Variants of a nanobody modelled against Pseudoalteromonas alanine acetyltransferase

The starting design was a 124-residue nanobody (VHH) that sat across a helical stretch of alanine acetyltransferase from Pseudoalteromonas, with CDR3 reaching onto neighbouring strands and loops. All structures and binding changes were computed, not measured. Numbering is sequential along each chain.

Target sequence: MEFATERLVIRPIRHRDSNQLLHLLNLPQVKAYNDYGDSLTDIDLKCMIQMDIERFYERVGGRFCLVCKQSNLIIGCIGFYREDGDIDGIYLGYELAPEHWGNGIMYEALNHLLKQKKQLPFSGTTVLARVSPENQRSLRLLVRLGFGYVSEGLYRLVL

Starting design: EVQLVESGGRLVRTGGSLRLSCAASGFTISTYFMGWFRQAPGKEREVVAAISGGLGTTWHADFVKGRFTISRDNAKNTVYLQMNSLKPEDTAVYYCAALWLRGFGPDFVKKEYWGQGTQVTVSS

Co-folded model of the target and the binder:
């Protein structure tokens, strides 16, 4: 399952992505909006990738890598995660390398990916996103994608 | 209360076999990535073997490949490490660990649990 946009290839995560993703997720600017505690380790990434591969197989979410067409490097990722007992709703998360912020890349990726509907690795029509009120970049992105406010820190899109 | 309790560590001779057990309580191992780690005196802790929650995919470190086998029994909420052809270099405290990871940002969850360890000593 692979998608292409103007600037990106969007594909499922694979074990070969571990080192690039470890580097991306441990960047200080990326960590500033996440509570990973200590930095993520190589073992954390191997486990996370294996769990995401199995989520794809079970159709309860997973993680996509954003590959820049020009550099052939992973510059971000988009993940979908189901909470226990939730048949319809799925949570969205995403990260982008700081040097690519402000260029519409995550909008390009999410806008394309969310239009794929039945090709997405989950059932149901409700996408949820948690975002810190301080993260105005993510708030503006979610609104532009058509997400609606539900409660403090929670937004929703019906596909 | 979450607990991981290792057992089965003891003194064995070179070439011998042991089976380690890790009993989990307070959570269900069936969706967790479970693993065995070891630490010899003066050395860093290193991963020995791991098994995924969903598909049961296993991984074994090269230094134990062909000799050690990780497995689990979800009904007993227990993970095992079968250790064959033991060498003096396998002498260490063996730890059971559980890891579960999901998401990014405010939706990030990392659950990580460790046992207290069981001593394996392999004599010449």
């Amino acid at each position: 399952m692979e998608f292409a946009t103007e600037r990106l290839v969007i594909r499922p995560i694979r074990h070969r992505d571990s080192n690039q993703l470890l580097h991306l997720l441990n960047l200080p600017q990326v960590k500033a909006y996440n509570d990973y505690g200590d930095s993520l380790t190589d073992i954390d990434l191997k486990c996370m990738i294996q769990m995401d591969i199995e989520r794809f197989y079970e159709r309860v979410g997973g993680r996509f890598c954003l590959v820049c067409k020009q550099s052939n490097l992973i510059i971000g990722c988009i993940g979908f995660y189901r909470e226990d007992g939730d048949i319809d709703g799925i949570y969205l998360g995403y990260e982008l390398a700081p040097e690519h912020w402000g260029n519409g890349i995550m909008y390009e990726a999410l806008n394309h990916l969310l239009k794929q509907k039945k090709q997405l690795p989950f059932s149901g029509t409700t996408v949820l996103a948690r975002v810190s009120p301080e993260n105005q970049r993510s708030l503006r992105l979610l609104v532009r994608l058509g997400f609606g406010y539900v409660s403090e820190g929670l937004y929703r899109l019906v596909l | 209360e979450v607990q991981l309790v290792e057992s089965g560590g003891r003194l064995v001779r070179t070439g011998g076999s042991l089976r380690l057990s890790c009993a989990a309580s307070g959570f269900t191992i069936s969706t967790y990535f479970m693993g065995w780690f070891r630490q010899a005196p003066g050395k860093e802790r290193e991963v020995v073997a791991a098994i995924s929650g969903g598909l049961g995919t296993t991984w074994h470190a090269d230094f134990v490949k062909g000799r050690f086998t990780i497995s689990r029994d979800n009904a007993k909420n227990t993970v095992y490490l079968q250790m064959n052809s033991l060498k003096p270099e396998d002498t260490a405290v063996y730890y059971c660990a559980a890891l579960w990871l999901r998401g990014f940002g405010p939706d990030f969850v990392k659950k990580e649990y460790w046992g207290q360890g069981t001593q394996v000593t392999v004599s010449s």

On the target helix, binder Phe33 lay against Cys47 and Gln50, framework residues Phe37 and Val47 covered Ile43, and CDR2 hydrogen-bonded to Glu54. In CDR3, Leu99, Trp100 and Leu101 met target Cys47, Met51 and Met48, respectively. Further along the loop, Pro106 and Asp107 reached target Arg130, and Phe108 rested on target Tyr36 and Leu40.

The G103A/G105K mutant was predicted to bind far more weakly than the starting design. Binder Gly103 had grazed target Arg63 and Tyr81, and the Gly105 backbone had hydrogen-bonded to target Asn34. The mutant could not be placed reliably. The loop may have needed the small size or flexibility of glycine, but the effects of the two mutations could not be separated.

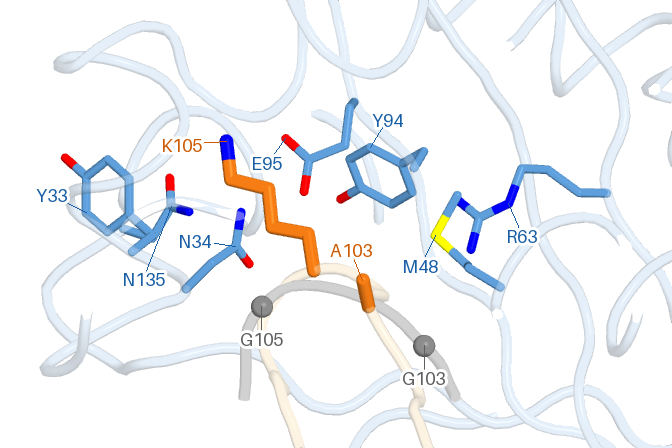
G103A/G105K near target Asn34, Arg63 and Glu95, with old side chains in gray, new ones in orange and target residues in blue. Only one of the repeated predictions is pictured each time, with dashes for its possible hydrogen bonds; the discussion ignores those that don't recur across predictions.

F33L likely left complex formation about unchanged and was not kept. Leucine retained the contacts with target Cys47 and Gln50, suggesting that a smaller hydrophobic side chain sufficed in this setting, although binder Val47 and Thr57 lost contact with the helix.

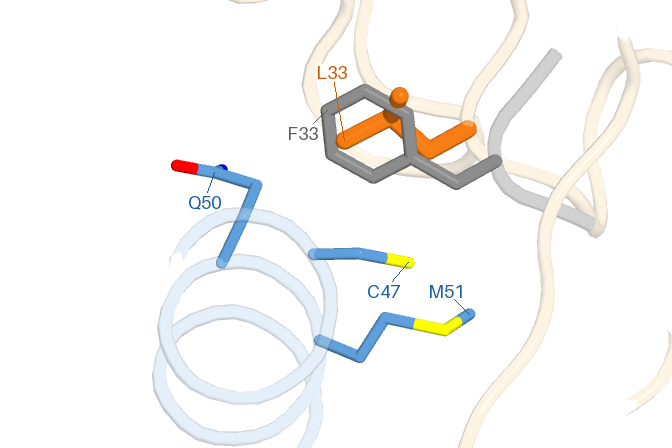
F33L beside target Cys47, Gln50 and Met51.

Relative to the starting design, P106E was predicted to favor complex formation, and the mutant became the best design so far. Proline had rested on target Arg130 and Val131. Glutamate lay against target Tyr33, Val131 and Ser132, hydrogen-bonded to Ser132 and Asn135, and made a backbone hydrogen bond with Tyr33. Its carboxylate plausibly suited this polar patch, as a proline side chain cannot hydrogen-bond. Elsewhere, binder Phe33 gained contact with target Ile43 and Lys46.

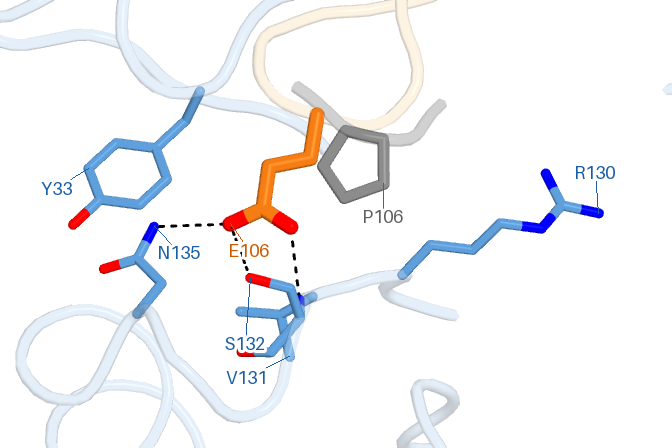
P106E with target Tyr33, Ser132 and Asn135.

F104A greatly strengthened predicted binding and was carried forward with P106E. The phenyl ring had lain against target Arg63, Gly79, Phe80, Tyr81 and Gly93, whereas alanine touched only Gly93. Lost contacts do not by themselves explain a gain, but the ring may have crowded the loop against these strands.

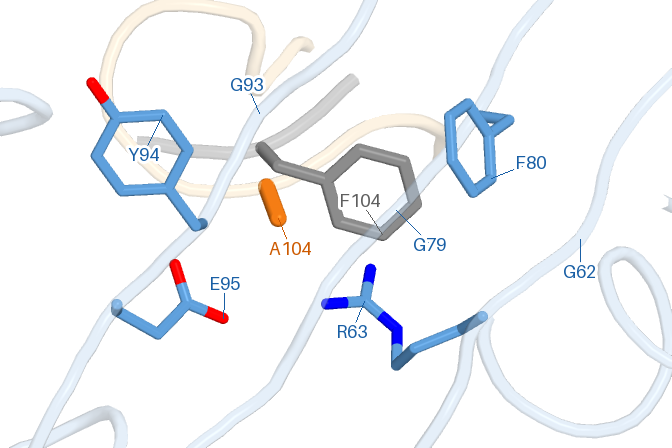
F104A among target Arg63, Gly79, Phe80 and Gly93.

For the D107V mutant, computed binding was on par with that of the best design so far, and aspartate was retained. A salt bridge to target Arg130 gave way to nonpolar contact with Tyr81 and Arg130, so one kind of interaction may have offset the other.

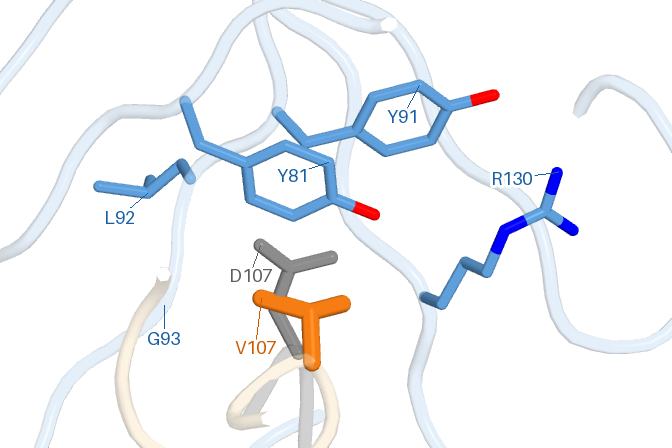
D107V near target Tyr81 and Arg130.

In the model, L101E disfavored complex formation by a large margin. Leucine had nestled against target Asp44, Cys47 and Met48, with its backbone hydrogen-bonded to Arg55. The mutant had no dependable binding pose, probably because a carboxylate was ill suited to a largely nonpolar site beside the acidic Asp44.

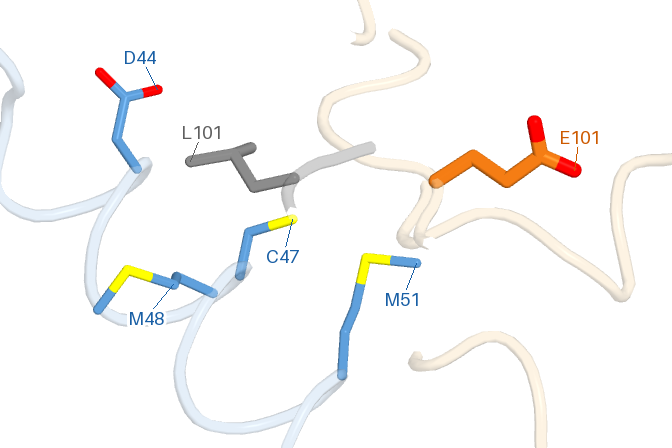
L101E laid onto the earlier design's pose, with target Asp44, Cys47 and Met48.

Relative to the best design so far, F33D was expected to disfavor complex formation strongly. The ring had spanned target Ile43, Lys46, Cys47 and Gln50, and no reliable pose emerged with aspartate. A short, charged side chain presumably could not cover this face of the helix.

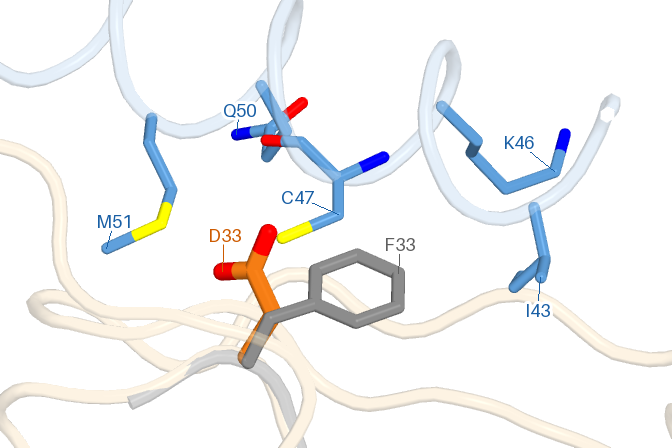
F33D laid onto the earlier design's pose, with target Ile43, Lys46, Cys47 and Gln50.

F33L, now made alongside P106E/F104A, weakened predicted binding. Leucine kept target Cys47 but lost Ile43, Lys46 and Gln50. The same mutation had been neutral before the ring reached Ile43 and Lys46, which suggests that size mattered more once this position covered a broader surface.

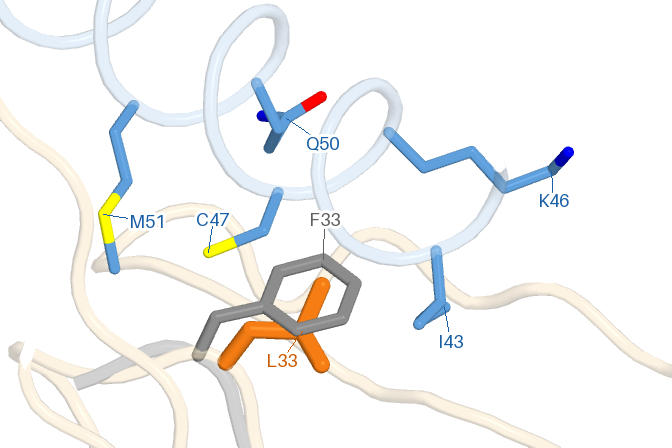
F33L with target Ile43, Lys46, Cys47 and Gln50.

Modelled binding of the L101N mutant was far weaker than that of the best design so far. Asparagine held none of leucine's contacts and formed no consistent new ones, and binder Phe33 and Phe37 came away from target Ile43. Because asparagine is uncharged, this pointed to a need for nonpolar surface here, beyond the avoidance of charge repulsion.

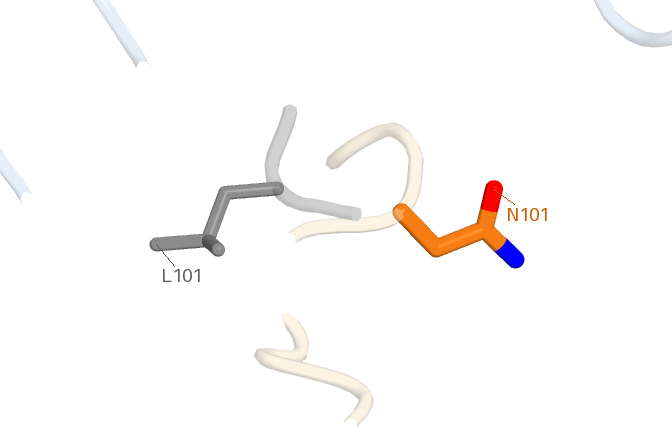
L101N with the old binder laid onto the new pose and no target residue near enough to draw.

L101V likely had little effect on complex formation and was not adopted. Valine lost contact with target Asp44 but kept Cys47, Met48 and the backbone hydrogen bond to Arg55. A smaller aliphatic side chain apparently preserved what mattered most.

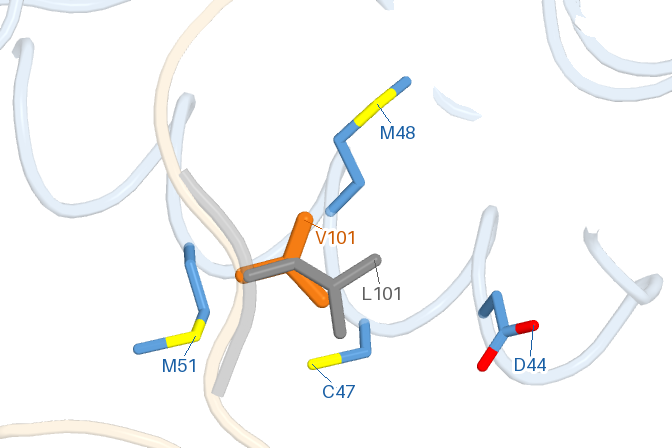
L101V beside target Asp44, Cys47 and Met48.

T57V/L101I was predicted to favor complex formation relative to the best design so far, and both mutations were carried forward. Valine lay on target Gln50 as threonine had, and isoleucine kept leucine's contacts with target Asp44, Cys47, Met48 and Arg55. These unchanged partners did not explain the gain, and neither mutation could be credited alone.

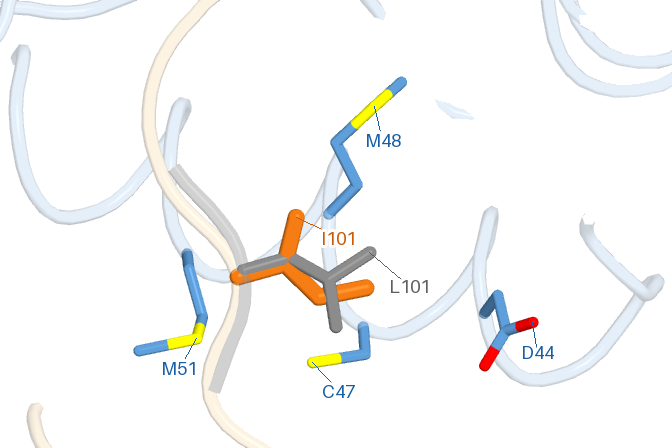
L101I beside target Asp44, Cys47, Met48 and Met51.

S52G weakened computed binding. Serine had touched target Gln50 and hydrogen-bonded to Glu54, whereas glycine hardly reached either. Removing the hydroxyl probably cost CDR2 one of its anchors on the helix.

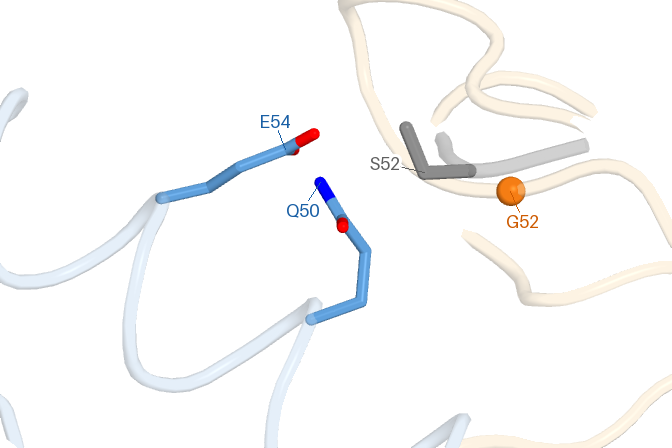
S52G with target Gln50 and Glu54.

The R102W mutant was expected to bind about as well as the best design so far and was set aside. Arginine had rested on target Tyr81, close to the positive charge of Arg130. Tryptophan removed that pairing and spread over target Tyr81, Arg82, Glu83 and Tyr91, hydrogen-bonding to the Arg82 backbone. Binder Trp100 lost its contact with Tyr81, which may have cancelled any benefit.

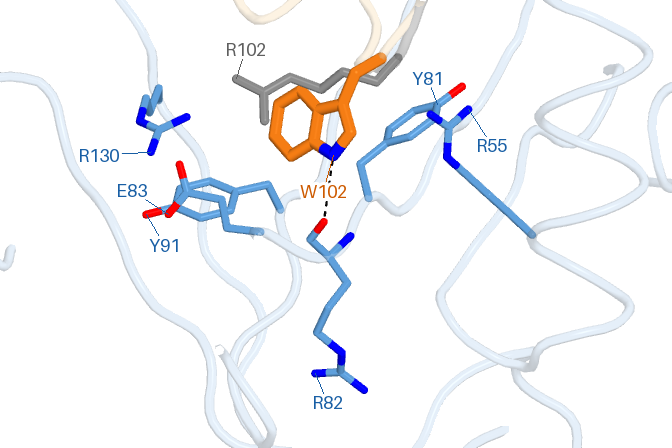
R102W among target Tyr81, Arg82, Glu83 and Tyr91.

T31W/E106F was predicted to disfavor complex formation severely. Binder Thr31 had only brushed target Met51, and tryptophan met Asp84 instead. Phe106 stayed against target Val131 and Ser132 but lacked glutamate's hydrogen bonds to Ser132 and Asn135, and binder Phe33 and Phe37 left target Ile43. This fitted a preference for polar contacts at position 106, although T31W may have contributed.

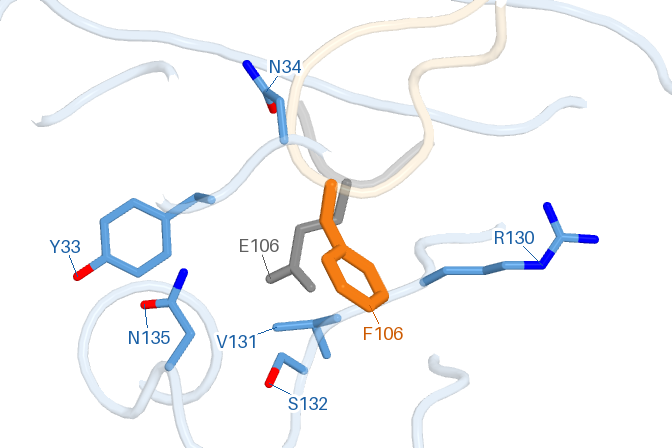
E106F near target Arg130, Val131, Ser132 and Asn135.

Compared with the best design so far, G105R seemed in the model to disfavor complex formation strongly. Arginine kept glycine's backbone hydrogen bond to target Glu95, added a salt bridge to it and touched Tyr33. However, binder Phe33 lost target Ile43 and Lys46, and binder Phe37 lost Ile43. Accommodating the long side chain may have shifted the nanobody on the helix, outweighing the local gains.

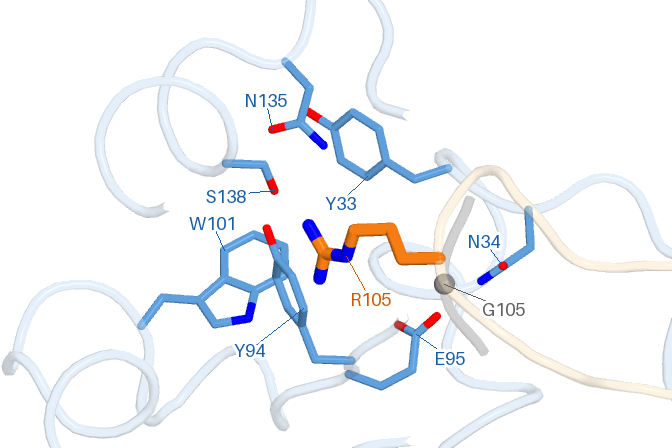
G105R with target Tyr33, Asn34 and Glu95.

R102Q left predicted binding about unchanged, and arginine was retained. Glutamine still rested on target Tyr81, also touched Arg55, and brought no positive charge near Arg130, while binder Trp100 again lost Tyr81. With arginine, tryptophan and glutamine faring alike, this position appeared tolerant of very different chemistry.

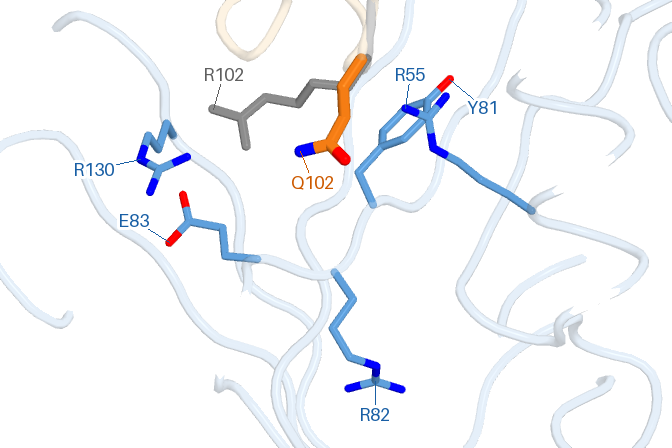
R102Q near target Arg55, Tyr81 and Arg130.

Modelled binding of the W100Y/G105K mutant was weaker than that of the best design so far. Tyrosine kept tryptophan's contact with target Met51 but not Tyr81. Lysine retained the backbone bond to target Glu95, added one to Asn34 and lay against Tyr94. Binder Phe33 and Phe37 lost the same helix contacts as with G105R, again suggesting a cost of bulk at position 105, though neither mutation was tested alone.

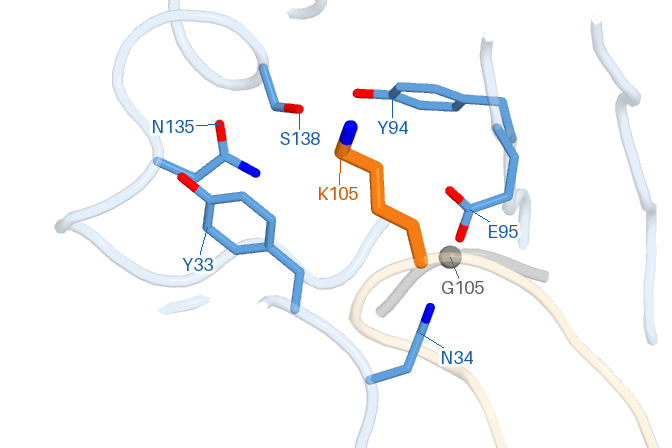
G105K with target Asn34, Tyr94 and Glu95.

R102F/F108Q was expected to disfavor complex formation by a wide margin. Phe102 lay on target Arg55 and Tyr81, much as glutamine had. At position 108, the phenyl ring had covered target Tyr36 and Leu40, whereas glutamine touched and hydrogen-bonded to Tyr36 but no longer reached Leu40. Given the tolerance seen at position 102, the loss of this nonpolar contact was the more plausible cause, although F108Q was not isolated.

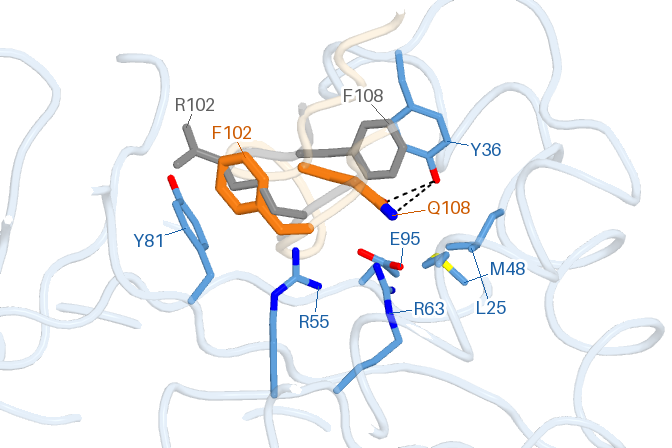
R102F/F108Q among target Tyr36, Arg55 and Tyr81.

The best design overall carried T57V/L101I/F104A/P106E. It was predicted to bind far more strongly than the starting design, and its interface was modelled with confidence.

Final design: EVQLVESGGRLVRTGGSLRLSCAASGFTISTYFMGWFRQAPGKEREVVAAISGGLGVTWHADFVKGRFTISRDNAKNTVYLQMNSLKPEDTAVYYCAALWIRGAGEDFVKKEYWGQGTQVTVSS

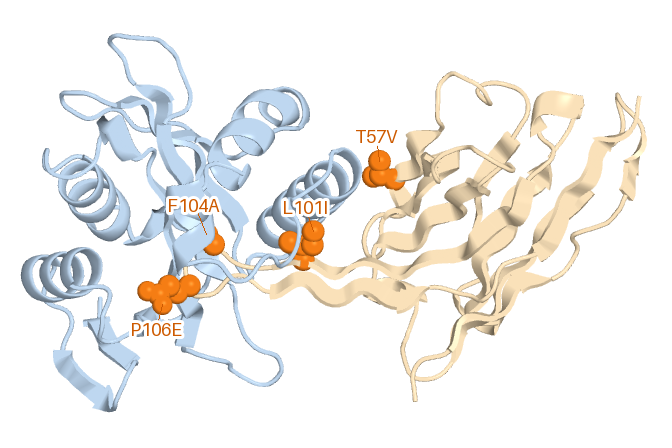
The whole final complex, with the target in pale blue, the binder in pale orange and the side chains of T57V/L101I/F104A/P106E as orange spheres.

Taken together, the predictions favored a binder that covered the target helix from Ile43 to Met51 with nonpolar side chains. That meant phenylalanine at binder position 33 and an aliphatic residue at 101, with Ser52 anchoring CDR2 to target Glu54. Where CDR3 met the strands, they favored small residues, with alanine at 104 and glycine on either side, followed by a glutamate at 106 that could hydrogen-bond to target Ser132 and Asn135. Binder Phe108 was probably worth keeping against target Tyr36 and Leu40, while positions 102 and 107 tolerated the single mutations tried. The predictions argued against a charged or smaller residue at 33, a polar or charged one at 101, loss of the hydroxyl at 52, and bulk at 104 or 105, even when the larger side chain made more local contacts.